# Designing a minibinder against the phosphatase PhoE

Target, broad specificity phosphatase PhoE from Micromonosporaceae: MNLLLVRHAMPAFGPDVPAPEWELSSEGRCEARALARVLPPDALLVASREPKARQTLEPAGSVYTDARFDEVARDEPYEGDFRARRRAYVTGTDYPGWEPRERVAARFAEAVSFWAARAEERPLVIASHGMAMTVWLAATVALADPGAFWADLRLPDLLTVDMAAEQVSRSGSADPPPIP

Starting design, a 73-residue minibinder: SFAEQLRVQKIAKTDEGAYRVLMVDDKGNEAFAILSPESLSVRYKGRLYDYDDLQDNSREMRDLVDTIVDALI

Predicted complex (target, then binder):
Amino acid sequence: MNLLLVRHAMPAFGPDVPAPEWELSSEGRCEARALARVLPPDALLVASREPKARQTLEPAGSVYTDARFDEVARDEPYEGDFRARRRAYVTGTDYPGWEPRERVAARFAEAVSFWAARAEERPLVIASHGMAMTVWLAATVALADPGAFWADLRLPDLLTVDMAAEQVSRSGSADPPPIP
Amino acid sequence: SFAEQLRVQKIAKTDEGAYRVLMVDDKGNEAFAILSPESLSVRYKGRLYDYDDLQDNSREMRDLVDTIVDALI
């Protein structure tokens, strides 16, 4: 199976809308169009139910949604070292009010299995989020340092997953396009 | 870009539809940012970096915006 994971492109942020509901910015939509040029043309496209993830794939075709690809549900305070906290979570730390990692890995894996069966021989492209993808990958492939992997993810990012070899790699041709 | 040195430490929403953001570098120096959908200002090490049009494509501005947005996601 040819499996690609995508971290969504740049969102249009703002305090009046919760982050899970953000849509792509104009820059993010440009990034999504560039991504479509390097995705397999016959791929089955699936995204989380968060609009920014779906919109990242839409220039490439019709996109199904599945909430099992949503970001980690969490009560995160607006203070402290955000990146250190999230890095600790993906590497093993539990926080009150955060989705347990095993639940995230399980729901992601169930969704991958479901959509892989429907893709059959077609490439499967999944648009999701940094922590959810890292947690699933850490449970599924040979990921030497999940914390470093998470910390190095880009907006957007395109990853190739080889389930048989239990490996993940960043596609060189999938680097985000330069900002015009 | 000095954005690579900064980590977001605290975010508050303003009454005017912006974010007030405290960031720190590895030496403990503070950076204070105001980010709205259209503009960004950052005070860091006694200097003001003021970007009054986010459509400008400065690499420095983009790196700062990305750093703050990554904390907000």
């Amino acid at each position: 199976m040819n499996l690609l994971l995508v971290r969504h492109a740049m969102p249009a942020f703002g305090p009046d809308v919760p982050a899970p509901e953000w849509e792509l910015s104009s820059e993010g939509r440009c990034e999504a169009r560039a991504l479509a040029r390097v995705l397999p043309p016959d791929a089955l496209l699936v995204a989380s139910r968060e609009p920014k993830a779906r919109q990242t794939l839409e220039p490439a075709g019709s996109v199904y949604t599945d909430a099992r690809f949503d970001e980690v549900a969490r009560d995160e305070p607006y203070e402290g070292d955000f990146r250190a906290r999230r890095r600790a979570y993906v590497t093993g730390t539990d926080y009150p009010g955060w989705e347990p990692r095993e639940r995230v890995a399980a729901r992601f894996a169930e969704a991958v299995s479901f959509w892989a069966a429907r893709a059959e021989e077609r490439p499967l492209v999944i648009a999701s989020h940094g922590m959810a993808m890292t947690v699933w990958l850490a449970a599924t492939v040979a990921l030497a340092d999940p914390g470093a992997f998470w910390a190095d993810l880009r907006l957007p990012d395109l990853l190739t997953v080889d389930m048989a070899a239990e490996q993940v790699s960043r596609s060189g041709s999938a680097d985000p396009p330069p900002i015009p | 870009s000095f954005a690579e040195q900064l980590r977001v430490q605290k975010i508050a929403k303003t009454d005017e539809g912006a974010y007030r953001v405290l960031m720190v570098d590895d030496k403990g120096n503070e950076a204070f940012a105001i980010l709205s959908p259209e503009s960004l200002s950052v005070r860091y090490k006694g200097r003001l970096y003021d970007y009054d049009d986010l459509q400008d494509n400065s690499r420095e501005m983009r790196d700062l915006v990305d750093t703050i947005v990554d904390a907000l996601i």

The site includes two target loops, one running through Met10, Pro11, Phe13, Gly14 and Pro15, the other from Tyr78 to Asp81. Target Trp22, Phe82 and Leu155 offer nonpolar surface, while Arg7, Arg74, Arg83 and Arg86 supply positive charge. The binder lays its first strand along target residues 78 to 82 and brings the end of its helix up to the arginines.

All structures and outcomes here are computed by comparing modelled interfaces, and none is measured. Each step edits the reference, the best design so far, which is initially the starting design.

## The first strand and the helix end

Step 1. Binder Ile11 packs against target Tyr78 and Phe82 and pairs with the Tyr78 backbone, while binder Leu72 rests on target Trp22. What follows from I11K together with L72F?

Prediction: The variant is expected to bind far more weakly. It has no reliable pose, so its contacts cannot be read. A charge beside the aromatic rings or extra bulk at Trp22 could be responsible, but the two edits cannot be separated.

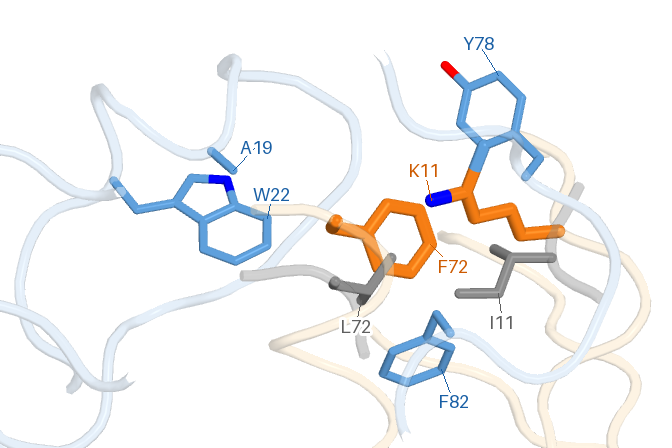
L72F and I11K near target Ala19, Trp22, Tyr78 and Phe82, with old side chains gray, new ones orange and target residues blue. Throughout, dashed lines are the polar contacts of just the one model drawn; the description keeps to bonds found in a majority of the models.

Step 2. What does L72V do alone, shortening the binder side chain that lies against target Trp22?

Prediction: It underperforms badly in silico, again without a dependable pose. Valine may be too short to reach the ring, and its branching near the backbone suits a helix less well than leucine does.

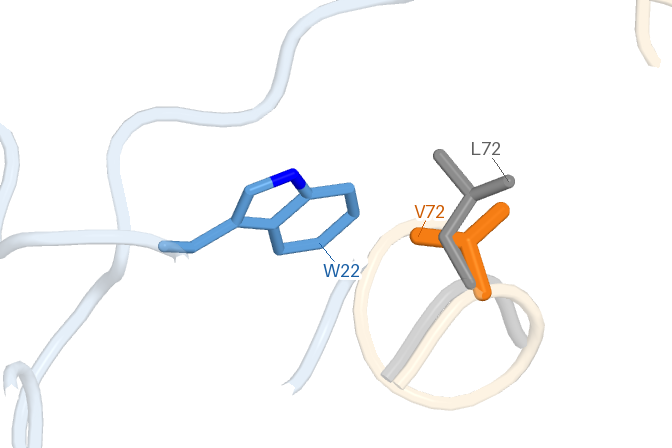
L72V beside target Trp22.

Step 3. Binder Val24 has no steady target contact. Binder Asp70 forms salt bridges with target Arg7 and Arg83, and its backbone hydrogen-bonds to Arg86. How do V24K and D70E fare together?

Prediction: The modelled interface improves, and both edits enter the reference. Lys24 makes no steady contact either. Glu70 keeps the links to target Arg7 and Arg86 but not Arg83 in this model, and binder Arg7 loses its salt bridge to target Asp81. These contacts do not explain the gain, and neither edit can claim it alone.

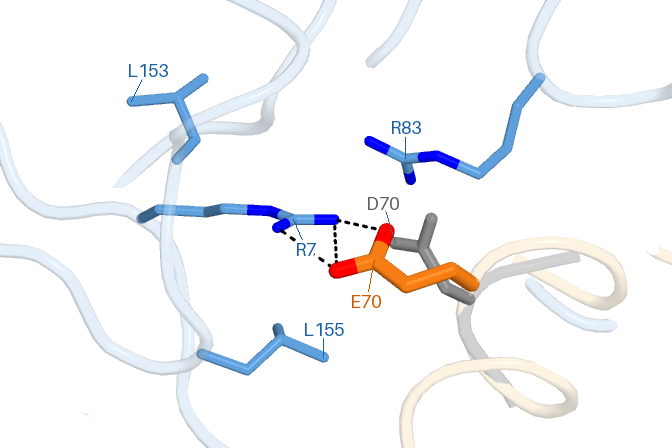
D70E among target Arg7, Arg83, Leu153 and Leu155.

## The Phe13 loop and the arginine patch

Step 4. Binder Tyr19 lies across target Phe13, Gly14 and Pro15 and hydrogen-bonds to the Gly14 backbone. What is the effect of Y19H?

Prediction: The edit is expected to hurt greatly. His19 reaches only Phe13. Binder Lys13 also loses its hydrogen bond to target Pro15, and binder Ile73 its bond to target Arg86. A smaller, more polar ring probably covers this nonpolar loop poorly.

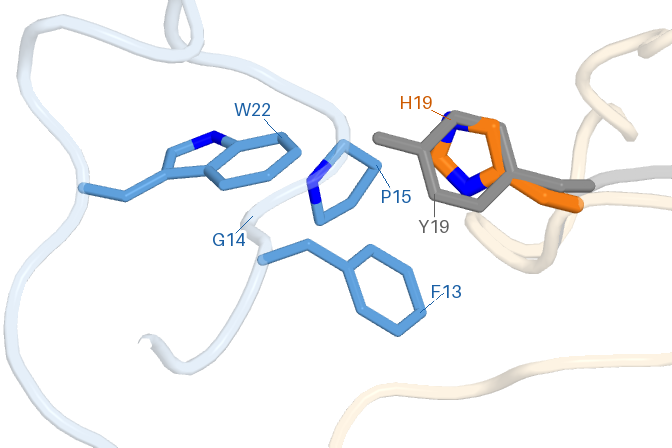
Y19H beside target Phe13, Gly14, Pro15 and Trp22.

Step 5. Binder Tyr19 still covers that loop in the reference, and binder Val65 only grazes target Phe13. What happens with Y19N plus V65M?

Prediction: The modelled interface deteriorates sharply, and no trustworthy pose emerges. A small polar residue at 19 may share histidine's difficulty, although Met65 could also contribute.

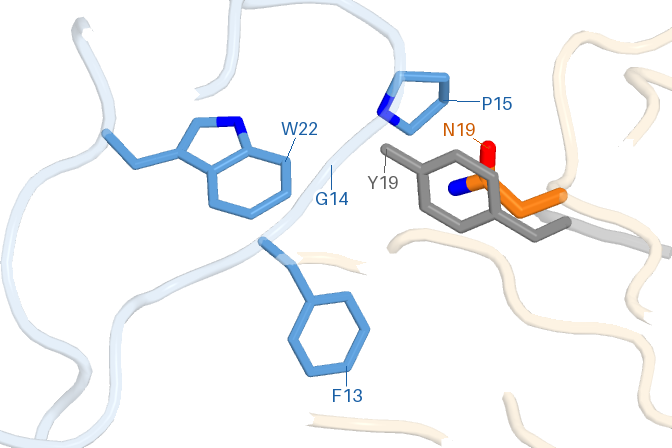
Y19N, laid onto the earlier design's pose, with target Phe13, Gly14, Pro15 and Trp22.

Step 6. Binder Glu70 pairs with target Arg7, and its backbone bonds to target Arg86. What does removing the charge with E70V do?

Prediction: Computed binding is essentially unchanged, so the reference keeps Glu70. Val70 retains the backbone bond without the salt bridge, and binder Ile73 slips off target Leu155. The charge seems dispensable, perhaps because an ion pair largely repays the cost of shedding water and little more.

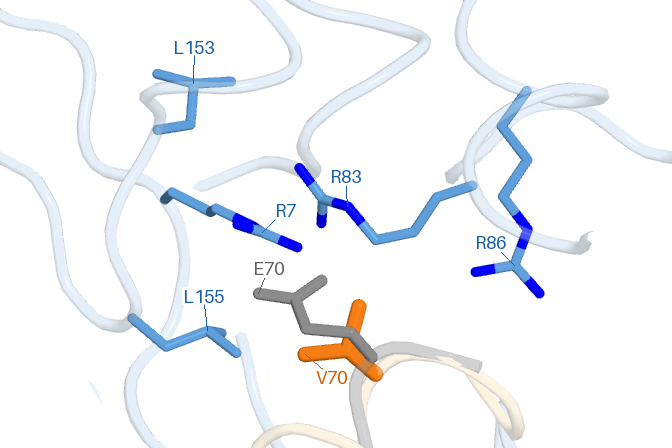
E70V among target Arg7, Arg83, Arg86, Leu153 and Leu155.

Step 7. How does Y19L fare, putting an aliphatic side chain where the binder's tyrosine meets target Phe13, Gly14 and Pro15?

Prediction: It performs about level with the reference in silico, and Tyr19 stays. Leu19 touches only Phe13, and binder Lys13 no longer packs on target Pro15. However, binder Pro37, Val69 and Ile73 gain packing on target Pro15, Trp22 and Pro11, respectively. Since histidine and leucine both lose the Gly14 hydrogen bond, their different outcomes suggest that nonpolar character matters more than that bond.

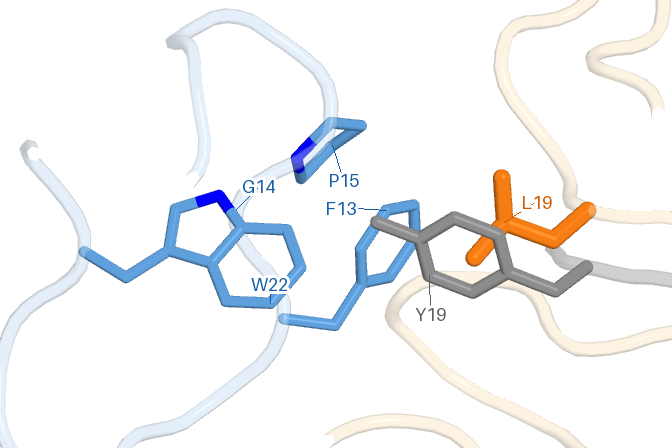
Y19L beside target Phe13, Gly14, Pro15 and Trp22.

## The strand pairing and the helix face

Step 8. Binder Gln9 makes a backbone-to-backbone hydrogen bond with target Gly80. What does Q9M bring?

Prediction: The variant is predicted to bind more tightly and becomes the reference. Met9 keeps the bond and packs against Gly80 and Asp81. Binder Val8 gains a backbone bond with target Phe82, and binder Arg7 regains its salt bridge to Asp81, though binder Ile11 loses packing on target Tyr78. The flexible, nonpolar side chain plausibly helps the strand settle against the loop.

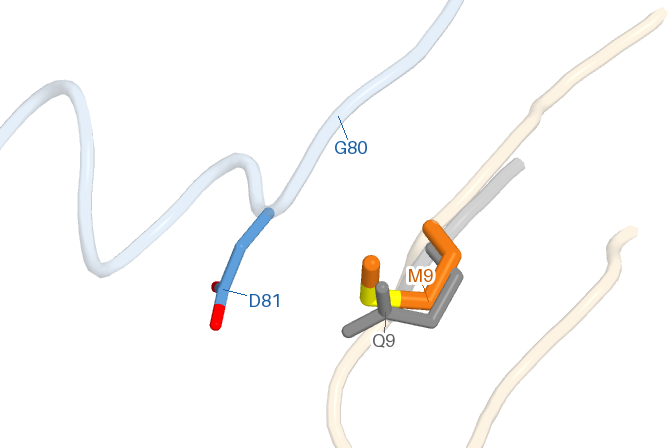
Q9M next to target Gly80 and Asp81.

Step 9. Binder Met9 lies on target Gly80 and Asp81. Binder Ala71 packs against target Phe82, with its backbone bonded to Arg86. What comes of M9F with A71R?

Prediction: Much weaker binding is expected. Phe9 keeps Gly80 but loses Asp81. Arg71 retains alanine's contacts, packs on target Glu76 and Tyr78, and bonds to the Glu76 and Pro77 backbones, yet it brings positive charge close to Arg86. Binder Val8, Lys10 and Tyr19 lose polar links to target Phe82, Glu79 and Gly14, respectively. Repulsion or crowding may outweigh the added contacts, with neither edit isolated as the cause.

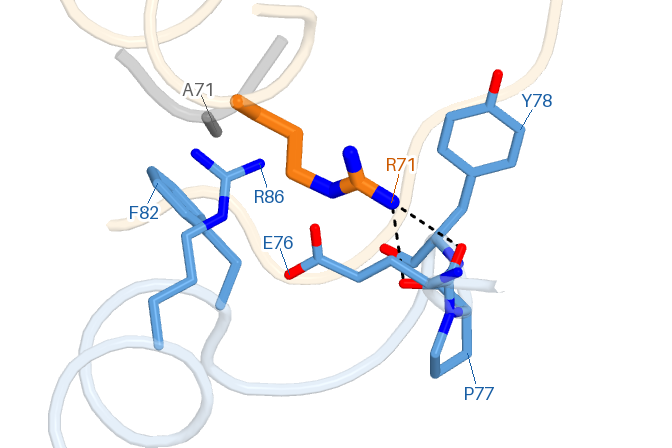
A71R among target Glu76, Pro77, Tyr78, Phe82 and Arg86.

Step 10. Binder Asp66, on the helix, packs against target Met10. What is the result of D66Y?

Prediction: This design outperforms the reference in silico and replaces it. Tyr66 packs on target Leu155 and hydrogen-bonds to its backbone, while a salt bridge between binder Arg62 and target Glu27 disappears. Tyrosine probably suits the spot because it offers a ring for the leucine and a hydroxyl for the exposed backbone.

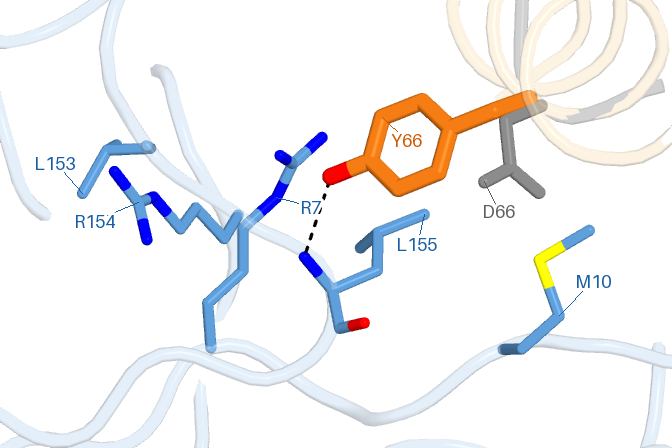
D66Y among target Arg7, Met10, Leu153, Arg154 and Leu155.

Step 11. Binder Lys10 lies against target Glu79. How does K10L compare?

Prediction: The edit is expected to hurt. Leu10 still packs on Glu79, so the contacts alone do not account for the loss. A likely reason is that lysine complements the neighbouring negative charge, whereas leucine cannot.

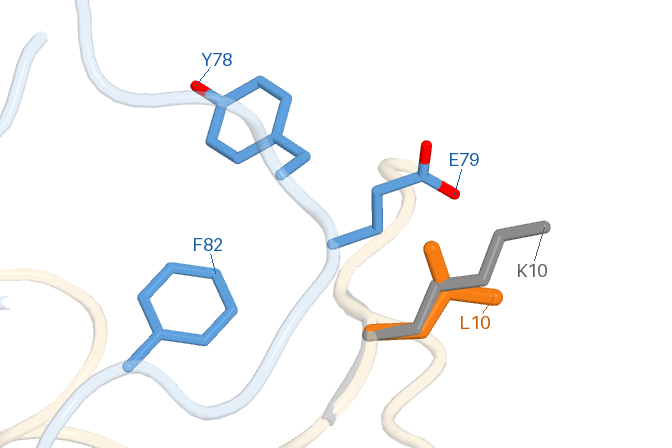
K10L near target Tyr78, Glu79 and Phe82.

Step 12. Binder Ala71 touches target Phe82, and binder Ile73 packs on target Trp22 and Leu155. Their backbones bond to target Arg86, and that of Ile73 also to Arg74. What happens when A71G and I73V trim both side chains?

Prediction: The modelled interface deteriorates severely. The arginine bonds survive, but Gly71 loses Phe82 and Val73 loses Leu155. Binder Val8 also gives up its backbone bond with Phe82, and binder Arg7 its packing on target Asp81, although binder Tyr66 gains target Met10. Lost nonpolar packing is a plausible cause, and glycine may also loosen the helix. Each edit's share is unknown.

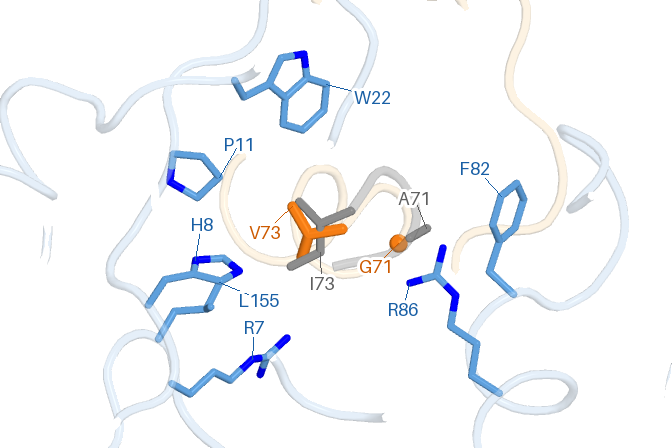
I73V and A71G among target Arg7, His8, Pro11, Trp22, Phe82, Arg86 and Leu155.

## Around Pro15 and Phe82

Step 13. Binder Pro37 sits in a loop and just brushes target Phe13. What does P37E do?

Prediction: The variant is predicted to bind more weakly. Glu37 packs on target Phe13 and Pro15, but binder Tyr19 loses its hold on target Gly14, and binder Val69 comes off Phe13. Replacing the rigid proline may unsettle neighbouring contacts while placing a charge on nonpolar surface.

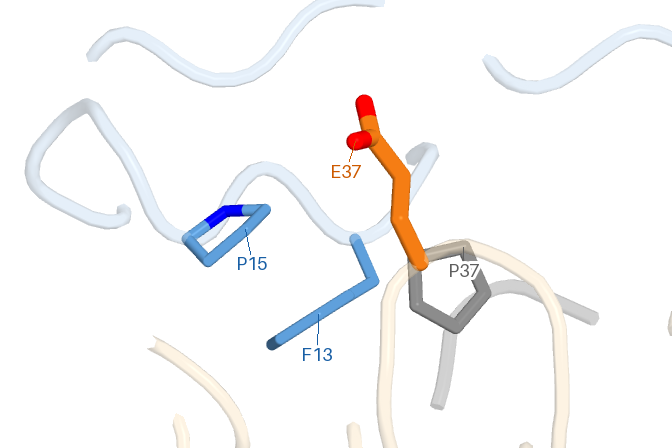
P37E beside target Phe13 and Pro15.

Step 14. Binder Val8 packs against target Phe82 and pairs with its backbone. What follows from V8P?

Prediction: The design underperforms in silico. Pro8 makes only glancing contact with target Gly80, Asp81 and Phe82. Proline has no backbone NH to donate and fits strands poorly, which probably explains the lost pairing.

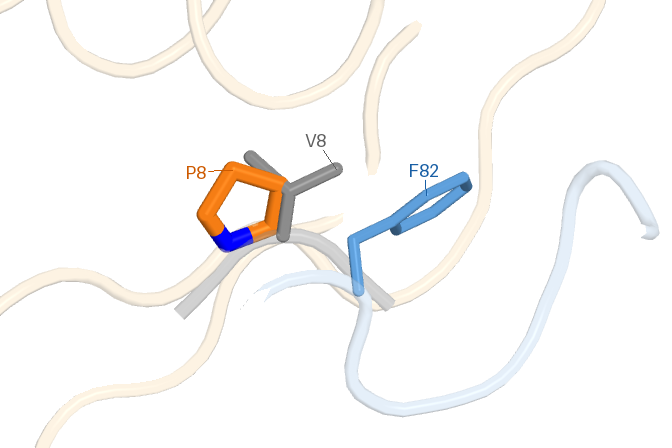
V8P next to target Phe82.

Step 15. Binder Ala18 lightly touches target Pro15, as binder Pro37 does target Phe13. How do A18V and P37S fare together?

Prediction: The pair is expected to hurt substantially. Val18 has no steady target contact, and Ser37 still only skims Phe13. Binder Tyr19 loses both target Gly14 and Pro15, while binder Arg62 regains its salt bridge to target Glu27. Both variants lacking Pro37 disturb Tyr19, suggesting a supporting role for the proline, though Val18 may contribute here.

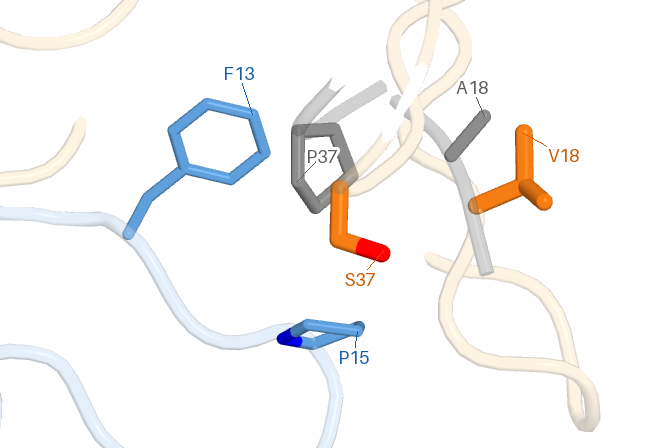
P37S and A18V near target Phe13 and Pro15.

## What PhoE wants from a binder

The best design is the reference from step 10, carrying Q9M, V24K, D66Y and D70E. It is predicted to bind far more tightly than the starting design, and its interface is modelled with confidence.

Final sequence: SFAEQLRVMKIAKTDEGAYRVLMKDDKGNEAFAILSPESLSVRYKGRLYDYDDLQDNSREMRDLVYTIVEALI

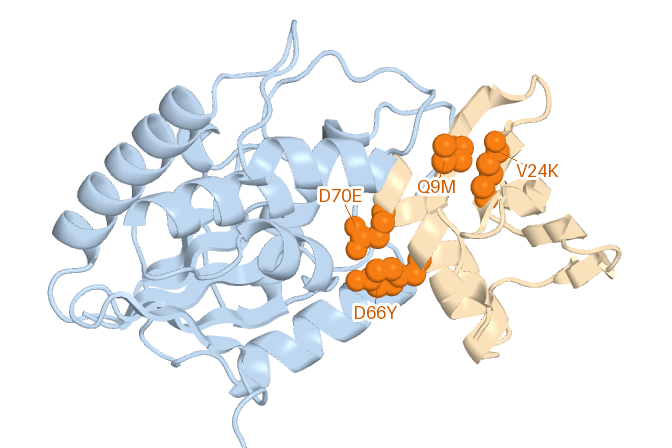
The whole final complex, with the target pale blue, the binder pale orange and side chains that differ from the start as orange spheres.

The predictions favor a binder strand whose residues 8, 9 and 11 pair with the backbones of target Phe82, Gly80 and Tyr78. Along it they favor nonpolar Val8, Met9 and Ile11, with positive Arg7 and Lys10 facing target Asp81 and Glu79. Over the target's Phe13 loop, binder position 19 does best with a large hydrophobic residue, tyrosine or leucine, with Pro37 kept nearby.

At the binder's helix end, the models favor Tyr66 against target Leu155 and Leu72 against target Trp22. Small Ala71 and full-length Ile73 are worth keeping, though they were only changed alongside other edits. The backbone here engages target Arg74 and Arg86, while position 70 accepts glutamate or valine.

The predictions argue against proline in the pairing strand, leucine at 10, small polar residues at 19, glutamate at 37 and shortening Leu72. On the less certain evidence of paired edits, they also discourage positive charge at 11 or 71.